Student: The target is bacterial peptide methionine sulfoxide reductase MsrB: MDKLQKTLEEWKQMLDPEQYNVCRLKGTERPFSGKYDKVKTDGIYHCICCDEPLFDSTTKFDSGCGWPSFYAPLENSAVIEVRDMSHGMIRTEVVCAKCDAHLGHVFPDGPPPTGLRYCINSVCLDLVPRS

The starting nanobody, numbered sequentially, is: EVQLVESGGGLVQPGGSLRLSCAASGFSLFLALWIGWVRRAPGKGEELVARIRPESGSTSYADSVKGRFTISADISKNTAYLQMNSLRVEDTAVYYCARLRNGYLDGSNGPYYWGQGTLVTVSS

This is the structural model for those sequences.
Amino acid sequence: MDKLQKTLEEWKQMLDPEQYNVCRLKGTERPFSGKYDKVKTDGIYHCICCDEPLFDSTTKFDSGCGWPSFYAPLENSAVIEVRDMSHGMIRTEVVCAKCDAHLGHVFPDGPPPTGLRYCINSVCLDLVPRS
Amino acid sequence: EVQLVESGGGLVQPGGSLRLSCAASGFSLFLALWIGWVRRAPGKGEELVARIRPESGSTSYADSVKGRFTISADISKNTAYLQMNSLRVEDTAVYYCARLRNGYLDGSNGPYYWGQGTLVTVSS
């Protein structure tokens, strides 16, 4: 499976400044500021950059962390988990498997069935309602 | 300079069809995140009736037009289209082509660019 290949200049041309900063330059949206933090609409969350389906709304839960949270990706292959040692912390970064968009981080303090909390920036997602 | 130029509007009877065109210049449709058609009826707010993600071909429609309208893009002509079938009086509006920021209308952040609009009047 081939990754989507665009230059940073092409991404910058395509994305608005906040999308570009977060998704391509690994910025972070402010907690509680994102569009999808409290949204309960049924559907599939796609990568804003490449349109790859990433998370099903049925795995979304209220974590109180200030970002939309999911206990699992749509499929394990939809995302890549990368050790992140930046900012004086050890965290696991979550990136889109198709285009390497920075999505957020995953933590082992989530609910059943997985015990995982995927804490994802709203600006990196586009909700496609199921119906 | 970025421009979106709509054409194809006009007067049509209920049940009729029109095809709107949106010629883009100053950017490639292939590199646009979303292209959409927004309509504004007299005395009403804006409604995003259709959107397309030109690279993937993904589309989405407002419930009011599902099954009747079809959005498409021709990358080689740098042009988006809205095929409007089974038109109704309530479809009367000015239709705008827009390059969207995040796939929908956002009241505070609006589209990147708007066209000038093209009037569609559905009347017997």

Tutor: All structures and effects discussed here are a model's predictions, plausible but unverified by experiment.

Student: How would you classify the effect of the binder substitution Trp34→Arg on affinity?

Tutor: Detrimental, as predicted. Trp34 in CDR1 rests against the target's Asp126. Arginine could in principle pair with that acid, but the variant has no reliable pose to explain the loss.

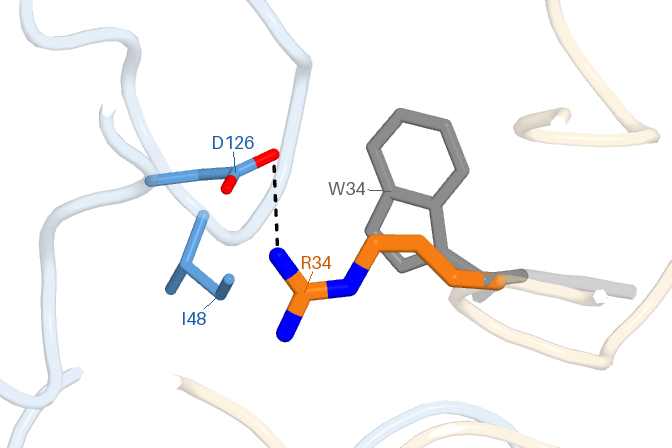
Trp34→Arg near target Ile48 and Asp126, with the old side chain gray, the new one orange and target residues blue. The close-ups each come from a single predicted structure, whose polar contacts are dashed; the text follows the consensus of the predictions, so the two can differ.

Student: Is Leu33→Tyr + Arg53→Phe tolerated without loss of affinity?

Tutor: No, much predicted affinity is lost. Leu33 in CDR1 nestles against target Met14, Leu15 and Ile48, while Arg53 in CDR2 hydrogen-bonds to the backbone of target Ile48 and Cys49. Tyrosine may crowd the first site, and phenylalanine's ring cannot donate those bonds.

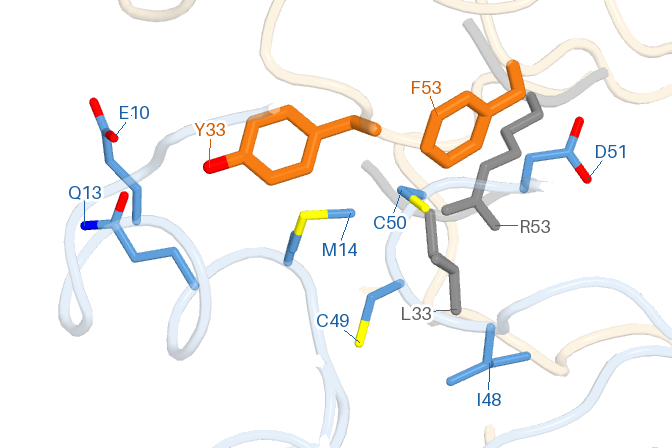
Leu33→Tyr + Arg53→Phe, with target Met14, Ile48, Cys49 and Asp51.

Student: Will the target be bound less tightly after Leu33→Ile + Arg99→Asp?

Tutor: Yes, far less tightly in the model. Arg99 in CDR3 donates a hydrogen bond to the backbone of target Gln13, which aspartate cannot replace, and isoleucine reshapes the hydrophobic contact. Either could be responsible.

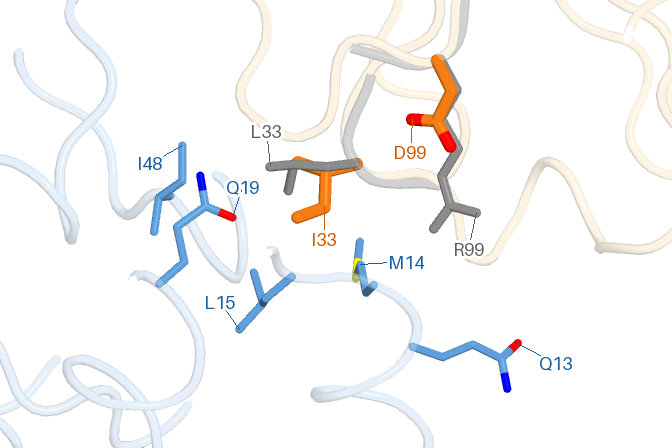
Leu33→Ile + Arg99→Asp overlaid on the earlier pose, with target Gln13, Met14 and Ile48.

Student: Does Arg53→Lys + Tyr112→Arg show enhanced affinity over the incumbent, still the starting design?

Tutor: No, predicted affinity is greatly diminished. Lysine keeps the charge but may not span arginine's backbone bonds. Tyr112 in CDR3 also gives up the ring that lies against target Asp16 and the hydroxyl that bonds to its backbone.

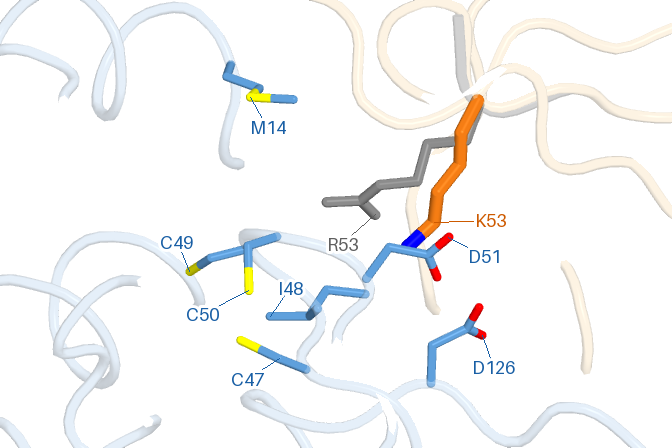
Arg53→Lys overlaid on the earlier pose, with target Ile48, Cys49 and Asp51.

Student: Do you think Ser58→Tyr + Tyr104→His pushes affinity up or down?

Tutor: Sharply down, by prediction. Ser58 in CDR2 hydrogen-bonds to target Asp51, and Tyr104 in CDR3 leans on target Lys35. A ring may be awkward in serine's place, but the variant's placement is too uncertain to tell.

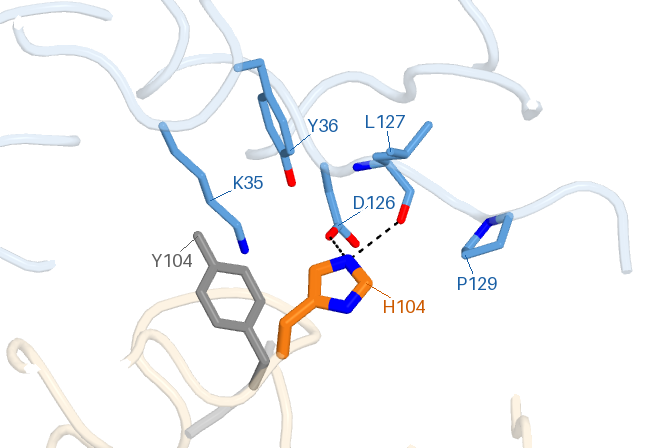
Tyr104→His, with target Lys35, Tyr36 and Pro129.

Student: Is Ala32→Leu enhancing, neutral or detrimental?

Tutor: Strongly detrimental to computed affinity. Ala32 in CDR1 only grazes target Met14, and the leucine variant finds no dependable pose. The contacts don't explain this; perhaps the extra bulk disturbs the loop.

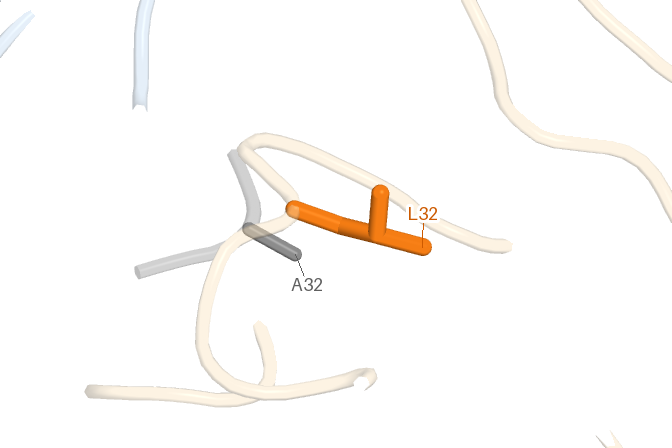
Ala32→Leu, with no target residue close enough to draw.

Student: Can the binder tolerate Glu55→Asn + Asn102→Leu?

Tutor: No, modelled affinity falls. Neutral asparagine cannot keep the salt bridge from Glu55 in CDR2 to target Lys6. Asn102 in CDR3 only brushes target Gln19 and Asp126, though leucine may suit those polar neighbours poorly.

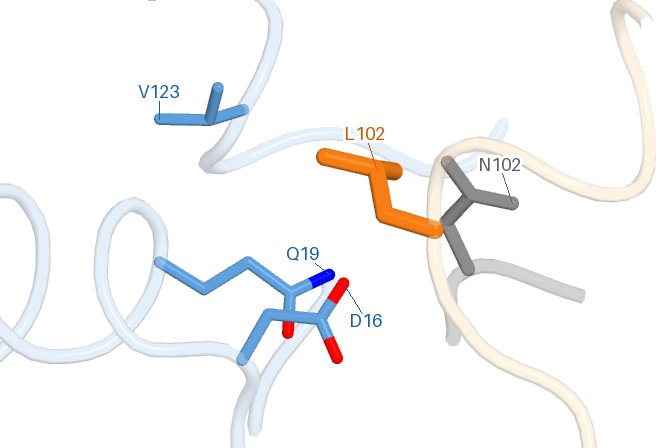
Asn102→Leu, with target Asp16, Gln19 and Val123.

Student: Does Arg53→Ile + Arg101→Leu loosen binding?

Tutor: Yes, predicted binding is much looser. Isoleucine cannot supply Arg53's hydrogen bonds. Arg101 in CDR3 bonds to target Gln19 through its own backbone, as leucine also could, so I suspect position 53, although this trial doesn't isolate it.

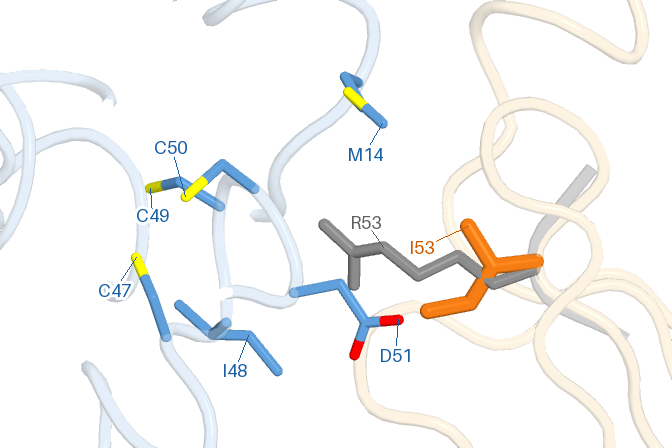
Arg53→Ile overlaid on the earlier pose, with target Ile48, Cys49 and Asp51.

Student: Does Ser58→Lys + Tyr112→Leu improve on the incumbent's affinity?

Tutor: No, it is predicted to be comparable. Lys58 turns a hydrogen bond with target Asp51 into a salt bridge, while Leu112 loses hold of target Asp16. CDR3 contacts also shift: binder Gly103 bonds to target Asp126, binder Tyr104 moves to target Pro129, and binder Asp106 takes over against target Lys35. Gains and losses may cancel, and the starting design stays.

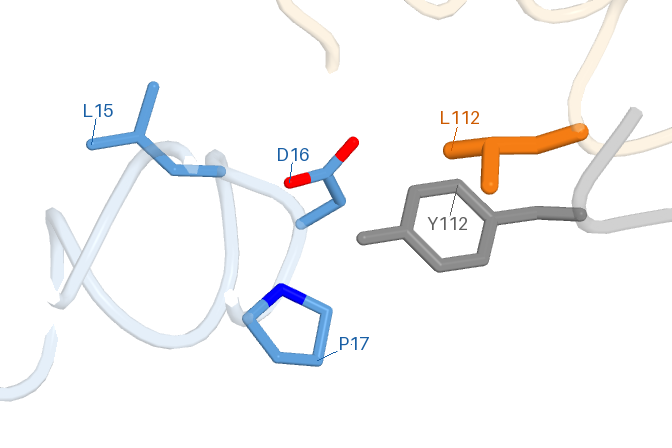
Tyr112→Leu, with target Leu15, Asp16 and Pro17.

Student: Which way does Phe30→Ser + Trp34→Arg push affinity?

Tutor: Up, in the model, making this the incumbent. In CDR1, Phe30 has no steady contact, whereas Ser30 lightly touches target Lys6 and Met14. Arg34 replaces tryptophan's packing with a salt bridge to target Asp126, which binder Arg53 now bridges too. Meanwhile, binder Arg101, Tyr104 and Tyr112 lose their respective contacts with target Gln19, Lys35 and the Asp16 backbone. Since Trp34→Arg alone is detrimental, Ser30 seems to let the arginine settle, though serine's effect alone is unknown.

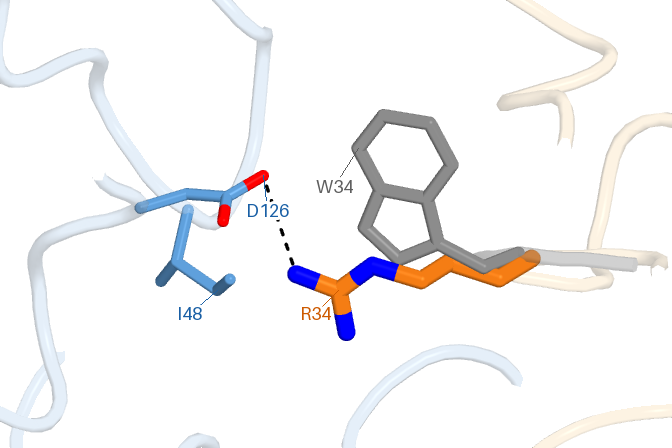
Trp34→Arg, with target Ile48 and Asp126.

Student: How would you classify Arg101→Ser + Asn109→Gly?

Tutor: Enhancing, by prediction, and both CDR3 substitutions carry forward. Position 101 skims target Asp16 before and after, and position 109 has no steady contact either way. The contacts leave this gain unexplained.

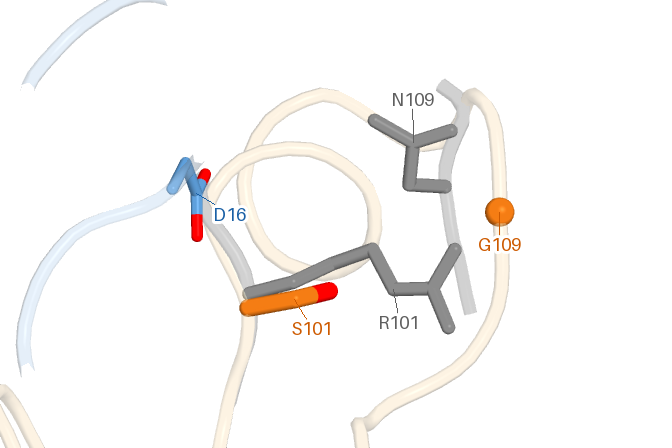
Arg101→Ser + Asn109→Gly, with target Asp16.

Student: Is affinity preserved with Leu33→Ile + Tyr112→Arg?

Tutor: No, computed affinity drops steeply. Arg112 turns a hydrogen bond with target Asp16 into a salt bridge. But Ile33, while still touching target Met14, trades target Ile48 for Leu15, and binder Arg53 loses its bond to the backbone of target Cys49. Isoleucine branches closer to the main chain and may spoil the fit, though both substitutions also appear in earlier losing pairs.

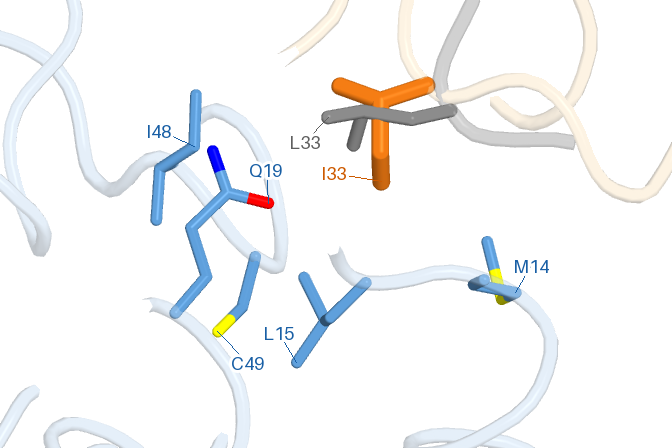
Leu33→Ile, with target Met14, Leu15, Ile48 and Cys49.

Student: Will the target be held less tightly after Asn102→Glu?

Tutor: No, more tightly as modelled, so this becomes the incumbent. Glu102 keeps its backbone hydrogen bond to target Asp16 and now rests against that residue. It adds a hydrogen bond to target Gln19 and a salt bridge to target Lys35. Those gains apparently outweigh bringing two acids close together.

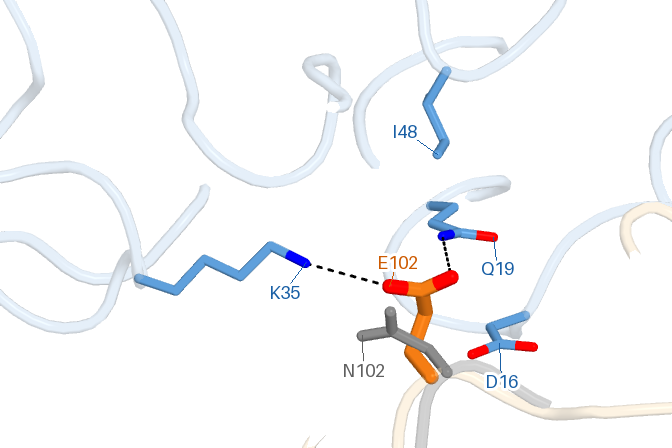
Asn102→Glu, with target Asp16, Gln19 and Lys35.

Student: Does Glu102→Phe show enhanced affinity over that incumbent?

Tutor: No, predicted affinity is far lower. Phenylalanine retains the backbone bond and lies against target Lys35 and Ile48, but forfeits the salt bridge and the bond to target Gln19. Added hydrophobic contact seems a poor exchange for those polar partners, so glutamate stays.

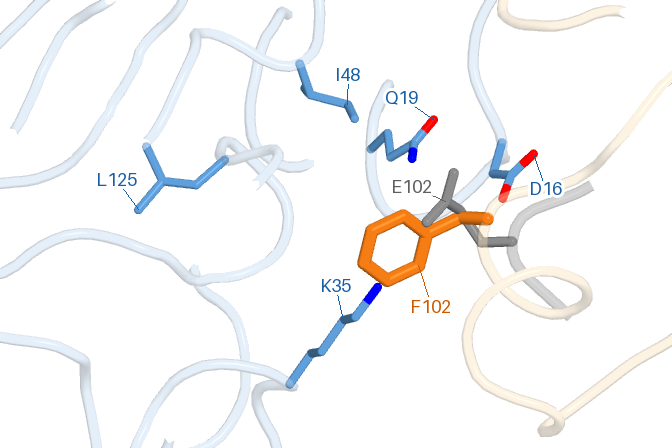
Glu102→Phe, with target Asp16, Gln19, Lys35 and Ile48.

Student: What is your view of Leu31→Ile + Leu33→Asn: up or down?

Tutor: Far down in expected affinity, with no trustworthy pose. Leu31 in CDR1 sits against target Glu10, and binder Leu33 against target Met14 and Ile48. Polar asparagine probably suits that greasy patch badly, though the change at 31 may contribute.

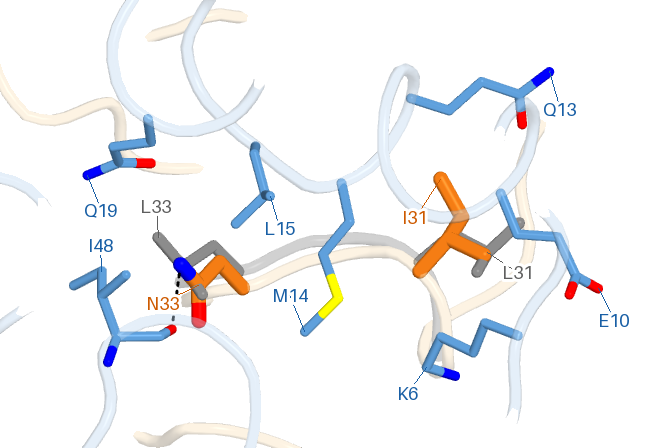
Leu31→Ile + Leu33→Asn, with target Glu10, Met14 and Ile48.

Student: Which design is best overall?

Tutor: The one carrying Phe30→Ser + Trp34→Arg + Arg101→Ser + Asn102→Glu + Asn109→Gly, predicted to bind far better than the start: EVQLVESGGGLVQPGGSLRLSCAASGFSLSLALRIGWVRRAPGKGEELVARIRPESGSTSYADSVKGRFTISADISKNTAYLQMNSLRVEDTAVYYCARLSEGYLDGSGGPYYWGQGTLVTVSS

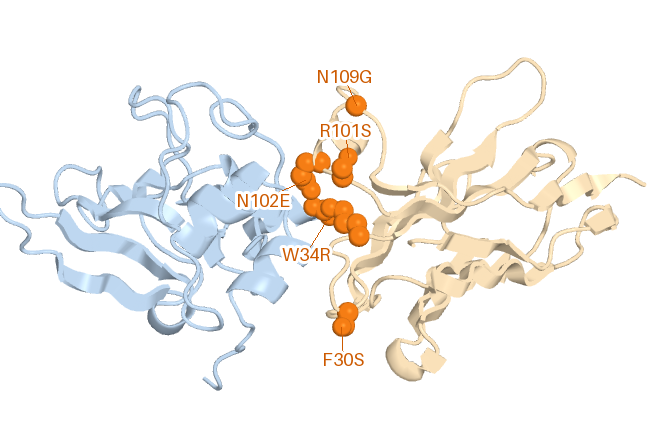
The whole final complex, with the target pale blue, the binder pale orange and side chains that differ from the start as orange spheres.

Student: So what does this target want from a binder?

Tutor: The predictions favor matched charges around a snug hydrophobic contact. Binder Leu33 covers target Met14 and Ile48. Binder Arg34, accompanied by Ser30, pairs with target Asp126. Binder Arg53 bridges target Asp51 and Asp126 while bonding to the target's backbone, and binder Glu102 reaches target Lys35 and Gln19.

Around these, the binder keeps Leu31 against target Glu10 and an acid at 55 for target Lys6. Its serines at 56 and 58 bond to target Asp51, its Arg99 to the backbone of target Gln13, and its Tyr112 to target Asp16.

On the binder, the predictions disfavor leucine's bulk at 32, hydrophobic side chains at 102, and introducing Arg34 while Phe30 remains. They also argue against replacing Leu33 or Arg53, even conservatively, although that evidence comes entirely from paired substitutions.